# Exploring a nanobody interface, swap by swap

The target is the ribonuclease inhibitor from Atopostipes.

Target sequence: MKIMVIDGDFMVTKDLMYAHLNRVFSFPKYFGSNLDALWDVLNESSEPTVVEFTHVNAVIEHLGKYGEKLVSIFHQLDEENEFYTVNFYPGEIKANK

Starting nanobody, numbered sequentially along the chain: QVQLQESGGGLVQAGGSLRLSCAASGSIFDINAMGWYRQAPGKQRELVAAIMSKGATSYANSVKGRFTISRDNAANTVYLQMNSLKPEDTAVYYCNVVARRRYELAPEYWGQGTQVTVSS

Predicted complex (target, then binder):
């Protein structure tokens, strides 16, 4: 199973958000760096994936409504794609033991 | 905090069947995913089968149609039914659990492994 940690603290601009997501998910070269393209590439695989979305409040602070749309995409992914489970952490979290 | 107890491994003839079980105990909470990995001598550990909390299953191509993963949510137990076993299935089989926590990243737990040996 893949375990993917994405961090809203790194999502300071749209470009930095996509760079961070691409680094974590290793998107294909044809990735267009927009939300529709993001939805499509996330749904291309049926490999079992757990996503840990940390500092969710930070992405909203950085990107406003665009950040809200990103969060909604991951909520939709969790609800509609049975090969994904997404956990959302608004702010500070404890380290695993 | 979470302990995995594996059972059901052993020696079996080619074409035979085994059923592996893995029960999770300790600080019981939600589960994101459960699965089985295997490692043969000199090879990398590989994912054999996984089951997501929502019920989706995934299998390695080499075991599709022969192996079936299932879980008992009430008992936090995952099973691997292995049919039509081949010598190539010989490996140590490891249970894996990706737990769900409220205030920390999802911890990953591993069993100690159980030997499956398939003779020709």
């Amino acid at each position: 199973m893949k375990i993917m940690v994405i961090d809203g603290d790194f999502m300071v601009t749209k470009d930095l958000m996509y760079a961070h997501l691409n680094r974590v998910f290793s998107f294909p070269k044809y990735f267009g760096s927009n939300l529709d393209a993001l939805w499509d590439v996330l749904n291309e695989s049926s490999e079992p994936t757990v996503v840990e979305f940390t500092h969710v409040n930070a992405v909203i602070e950085h990107l406003g409504k665009y950040g809200e749309k990103l969060v909604s995409i991951f909520h939709q992914l969790d609800e509609e794609n049975e090969f994904y489970t997404v956990n959302f952490y608004p702010g500070e979290i404890k380290a695993n033991k | 905090q979470v302990q995995l107890q594996e059972s059901g491994g052993g020696l079996v003839q080619a074409g035979g069947s085994l059923r592996l079980s893995c029960a999770a105990s300790g600080s019981i909470f939600d589960i994101n995913a459960m699965g089985w990995y295997r490692q043969a001598p000199g090879k990398q550990r590989e994912l054999v089968a996984a089951i997501m909390s929502k019920g989706a299953t995934s299998y390695a191509n080499s075991v599709k149609g022969r192996f079936t993963i299932s879980r008992d949510n009430a008992a936090n137990t995952v099973y691997l039914q292995m049919n039509s076993l081949k010598p190539e299935d010989t490996a140590v089989y490891y249970c894996n659990v990706v737990a769900r926590r409220r205030y920390e990243l999802a911890p990953e737990y591993w069993g100690q492994g159980t030997q499956v040996t398939v003779s020709s």

All structures and outcomes are computed rather than measured, with each swap judged by how a model rates the predicted interface.

## 1. S58T and R101K

The binder's S58, in CDR2, rests on target P48, while R101 in CDR3 grazes target Y89. The variant scores below the starting design, which remains the parent sequence. It cannot be placed reliably on the target, so contacts offer no explanation.

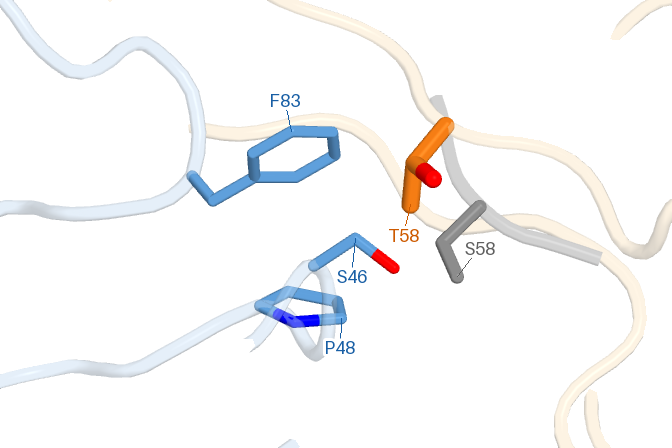
S58T near target S46, P48 and F83, with the old side chain gray, the new one orange and target residues blue. In every panel, a dashed line is a polar contact in that particular model; the text follows the consensus of the predictions, so the two can differ.

## 2. Y103G

In CDR3, Y103 shares a backbone hydrogen bond with target K94. Glycine scores about the same and is not kept. That bond disappears, as do contacts from neighboring E104, but binder L105 and A106 gain packing that may compensate.

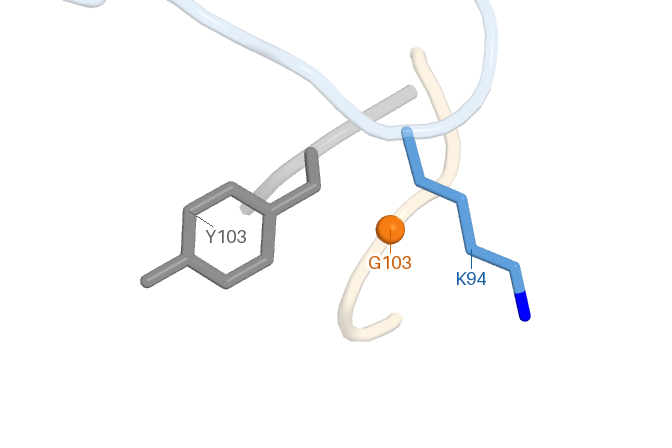
Y103G near target K94, with the old binder laid onto the new pose.

## 3. P107H and E108Q

Further along CDR3, P107 brushes target N96 and E108 lies against target I3. Predicted binding is much stronger, and both swaps join the parent sequence.

H107 only skims target I3, whereas Q108 keeps that packing and adds a hydrogen bond to the target's M1 backbone. Binder R100 also gains a bond to target Y89, while Y103 and E104 lose contacts. Glutamine can donate a hydrogen bond where glutamate cannot, a plausible advantage, though this step does not separate the swaps.

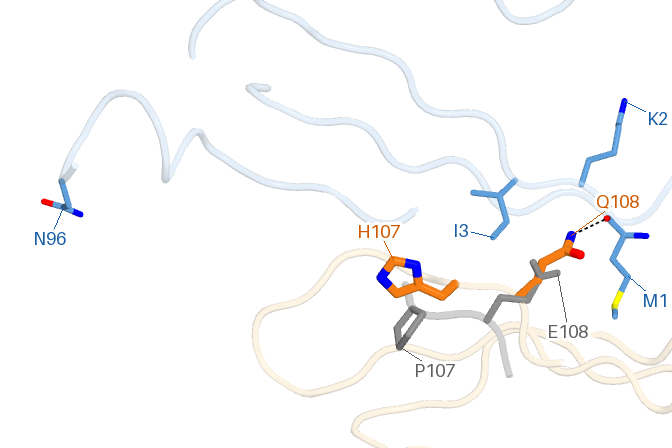
E108Q and P107H with target M1, K2, I3 and N96.

## 4. Q108D

Q108 contacts both target M1 and I3. Aspartate is computed to be unfavorable, so glutamine stays. D108 loses the M1 bond and scarcely reaches I3, suggesting that both the amide and the side chain's length matter.

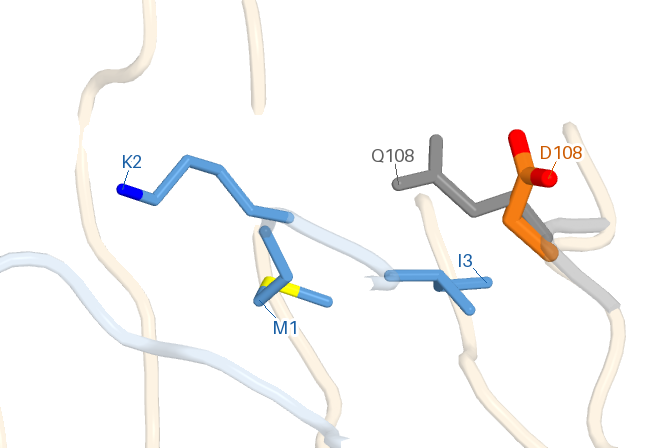
Q108D beside target M1, K2 and I3.

## 5. N96R and L105S

In the binder's CDR3, N96 touches target M1, and L105 covers target E52 and Y89. The pair is inferior by the score and is dropped. R96 bonds to the M1 backbone while Q108 loses its bond there, and S105 gives up most of leucine's packing. Either competition for M1 or reduced burial could be responsible.

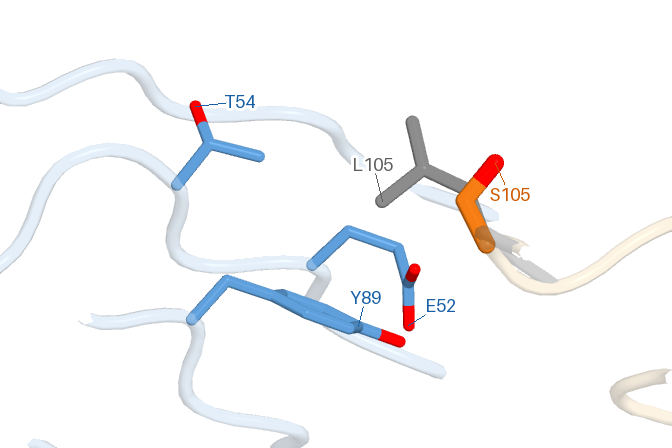
L105S with target E52, T54 and Y89.

## 6. M52Y and A56K

In CDR2, M52 sits against target P48 and F83, and A56 against target E82 and F83. Predicted binding weakens, leaving the parent sequence unchanged.

Y52 bonds to the F83 backbone, and K56 makes backbone bonds and a salt bridge to target D78. However, the binder shifts, and its N32 and A50 lose contacts. The larger side chains may gain their partners at the expense of the overall fit.

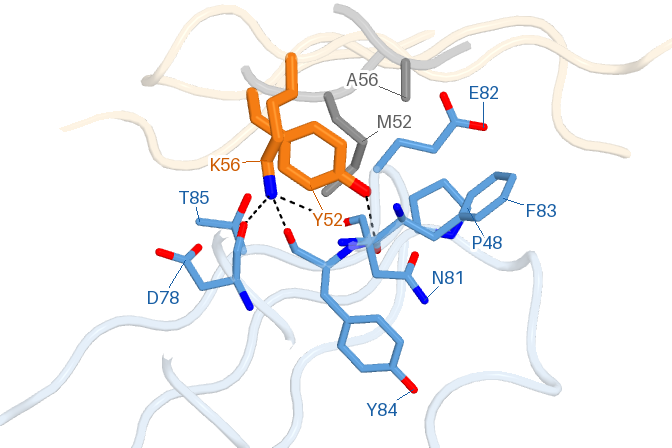
M52Y and A56K among target P48, D78 and N81 through T85.

## 7. A56G

A56, lying against target E82 and F83, now changes alone. Glycine scores above alanine and is carried forward. G56 hardly meets E82, but binder S53 gains a hydrogen bond to target T85, and K54 settles against target D78 while losing its bond to target Y84. Removing the methyl group probably lets CDR2 seat differently.

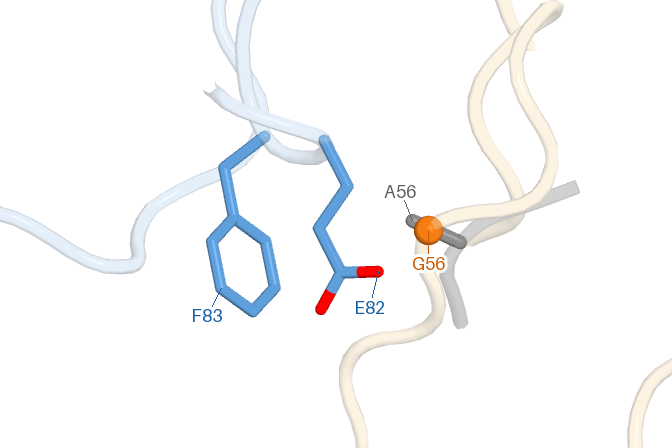
A56G next to target E82 and F83.

## 8. R102P and Y103G

In CDR3, R102 has no consistent target partner, and Y103 only brushes target I93. The combination is computed to be favorable and becomes the parent sequence. Neither new residue makes a lasting contact, so the benefit may come from loop shape: proline followed by glycine often suits a turn. Y103G alone is neutral in step 2, though in a different background.

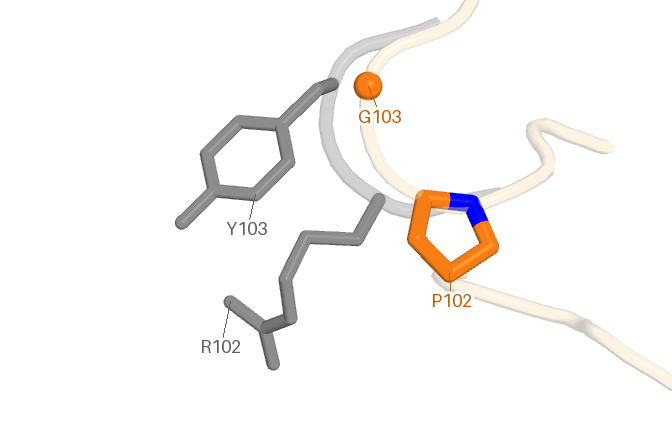
R102P and Y103G, with no target residue close enough to draw.

## 9. N32F and M52K

N32 in CDR1 touches target V50 and T85 and hydrogen-bonds to target N87; M52 nestles against target P48, F83 and Y84. This variant scores far below the parent sequence and is discarded.

F32 still packs but cannot make the N87 bond, and K52 trades its packing for a bond to the Y84 backbone. Binder S53, K54 and S58 also lose contacts. Each swap plausibly mismatches its site, removing a polar partner or putting charge on a nonpolar patch.

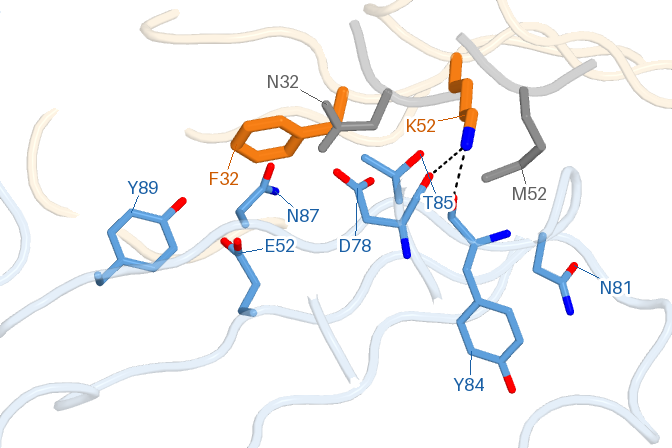
N32F and M52K with target residues including D78, Y84, T85 and N87.

## 10. A33N and G56Y

A33 in CDR1 contacts target M1, and G56 lies at the edge of target E82. Predicted binding is much weaker, and neither swap is kept. No dependable pose emerges; crowding at these two small positions is only a guess.

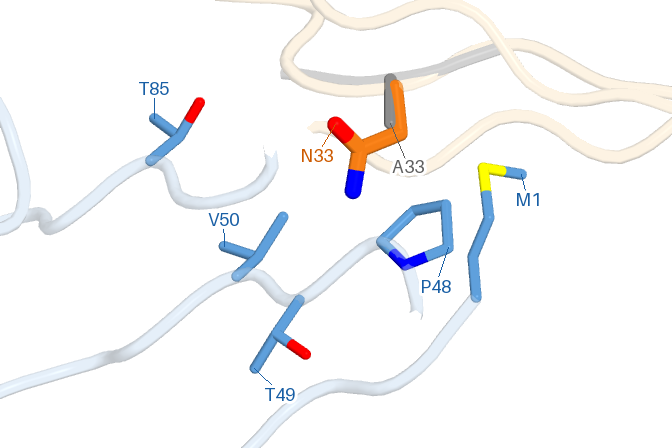
A33N laid onto the earlier design's pose, near target M1, P48, T49, V50 and T85.

## 11. S58T and A106S

S58 touches target P48, while A106 in CDR3 meets target E52 through packing and a backbone hydrogen bond. The parent sequence is superior by the score and stays. Those contacts all survive, and S106 even adds a bond to E52, so the contacts do not explain the decline.

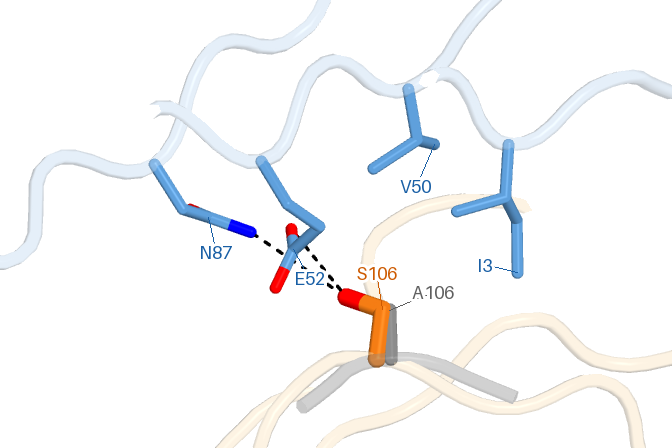
A106S with target I3, V50, E52 and N87.

## 12. S53V and R100K

S53 in CDR2 hydrogen-bonds to target T85, and R100 in CDR3 to target N87 and Y89. The swaps are computed to be strongly unfavorable and are set aside. Both new residues touch the same partners without those bonds. Valine lacks a hydroxyl and lysine lacks arginine's branched array of donors, so either loss could matter.

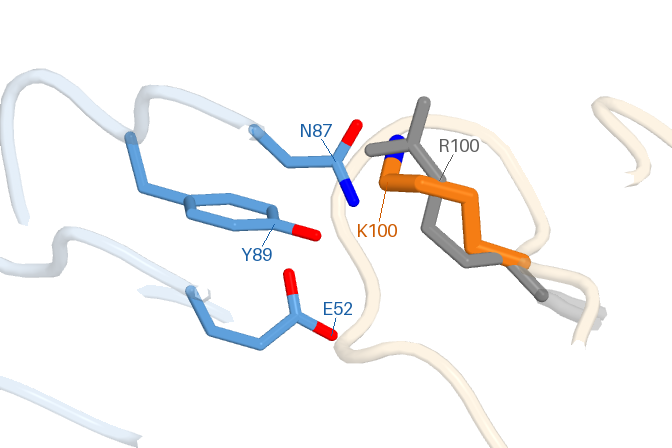
R100K near target E52, N87 and Y89.

## 13. N32H and T57I

N32 engages target V50, T85 and N87, whereas T57 in CDR2 just grazes target F83. The result is far inferior by the score and is not retained. H32 and I57 preserve these contacts, but binder A33, A50 and S53 each lose one. Added bulk may disturb the fit nearby.

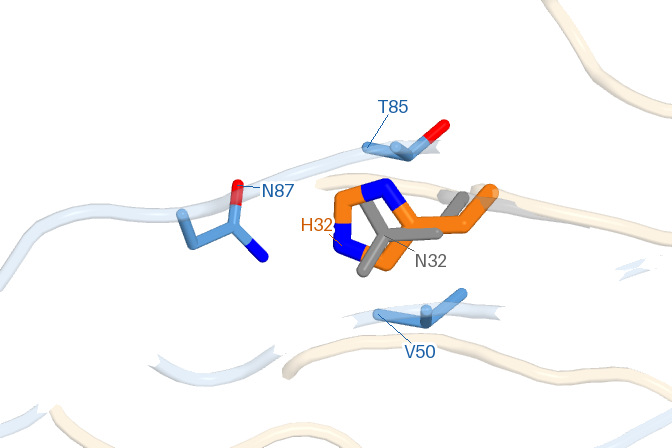
N32H against target V50, T85 and N87.

## 14. A106Y and Q108N

A106 holds target E52, and Q108 spans target M1 and I3. Predicted binding is far weaker, so the parent sequence stands. Both hydrogen bonds persist and Y106 reaches target N87, but N108 leaves I3, and binder M52, S53 and K54 lose contacts. The bulky ring or the shorter amide may unsettle CDR2 from a distance.

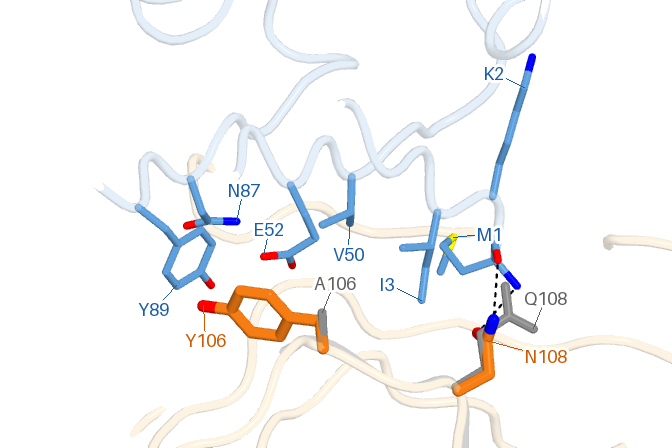
A106Y and Q108N with target residues including M1, I3, E52 and N87.

## 15. R100D

R100 donates hydrogen bonds to target N87 and Y89. Aspartate scores below arginine and is not adopted. D100 finds a salt bridge with target K97 but loses both bonds and sits near the negatively charged target E52. The lost bonds and repulsion probably outweigh the new pairing.

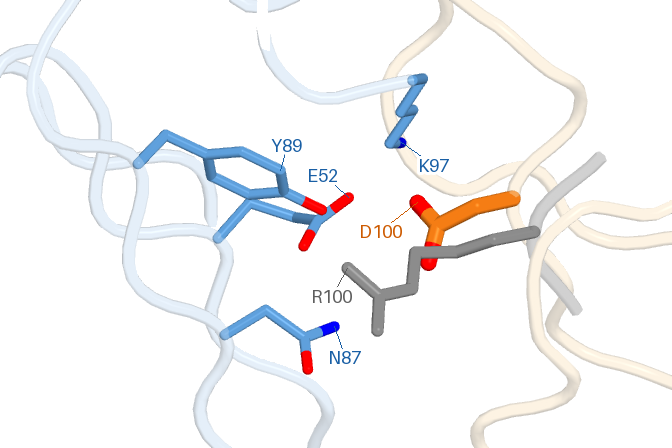
R100D among target E52, N87, Y89 and K97.

## 16. T57A

T57 makes only glancing contact with target F83. Predicted binding is essentially unchanged, and threonine stays. A57 is just as peripheral, suggesting that threonine contributes little; extra contacts from binder M52 and K54 bring no clear gain.

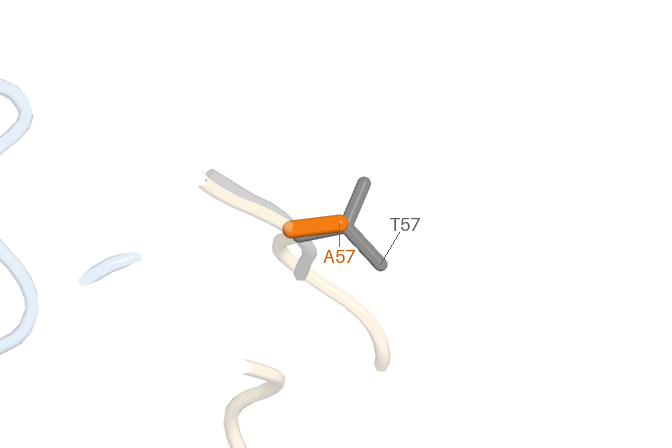
T57A, with no target residue near enough to show.

## 17. H107F

H107 lightly touches target I3. Phenylalanine scores level with the parent sequence and is not taken up. Its contact with I3 is equally slight, so a more hydrophobic ring apparently finds little to bury.

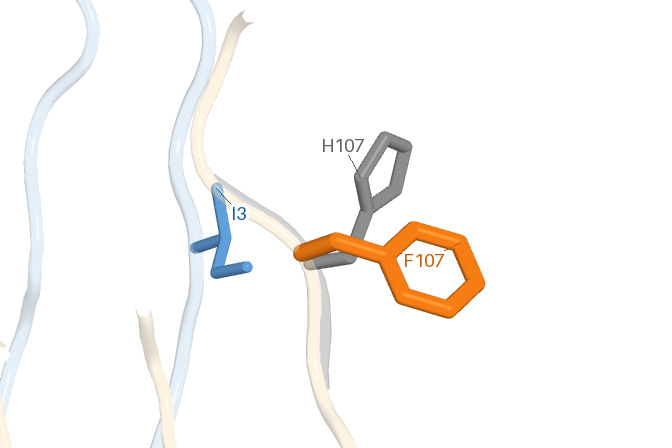
H107F beside target I3.

## 18. H107S

The same histidine, at the fringe of target I3, becomes a small serine. The swap is computed to be neutral, and H107 remains. Serine also just skims I3. This tolerance suggests that E108Q drives the gain in step 3, although removing proline may also help.

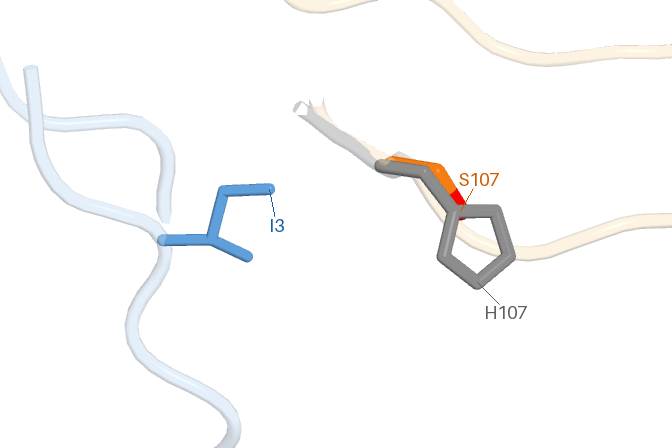
H107S beside target I3.

## The resulting design

The best design carries A56G, R102P, Y103G, P107H and E108Q. It scores far above the start, and its interface is predicted with moderate confidence.

Final sequence: QVQLQESGGGLVQAGGSLRLSCAASGSIFDINAMGWYRQAPGKQRELVAAIMSKGGTSYANSVKGRFTISRDNAANTVYLQMNSLKPEDTAVYYCNVVARRPGELAHQYWGQGTQVTVSS

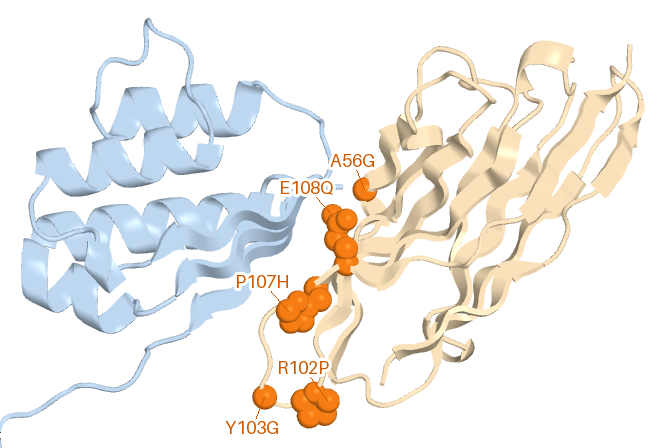
The final complex, with the target pale blue, the binder pale orange and side chains that differ from the start as orange spheres.

## What this target wants

The predictions favor a binder that surrounds target M1 and I3. Binder A33, A50, N96 and V98 supply packing, while Y37 and Q108 bond to the M1 backbone. Glutamine appears to suit position 108 by combining reach with a neutral donor.

Along the target's strands, the favored design offers hydrogen bonds from N32, S53, R100 and the A106 backbone. Hydrophobic M52 covers target P48 and F83, L105 lies over target Y89, and positive K54 pairs with target D78. Glycine is preferred at binder position 56, as is proline followed by glycine at 102 and 103, while 107 tolerates varied side chains.

The predictions argue against aspartate at binder positions 100 and 108. Paired swaps also caution, less conclusively, against enlarging 32, 33, 56 or 106, shrinking 105, or replacing M52 or S53. A new hydrogen bond alone is no assurance of stronger predicted binding, especially when contacts elsewhere give way.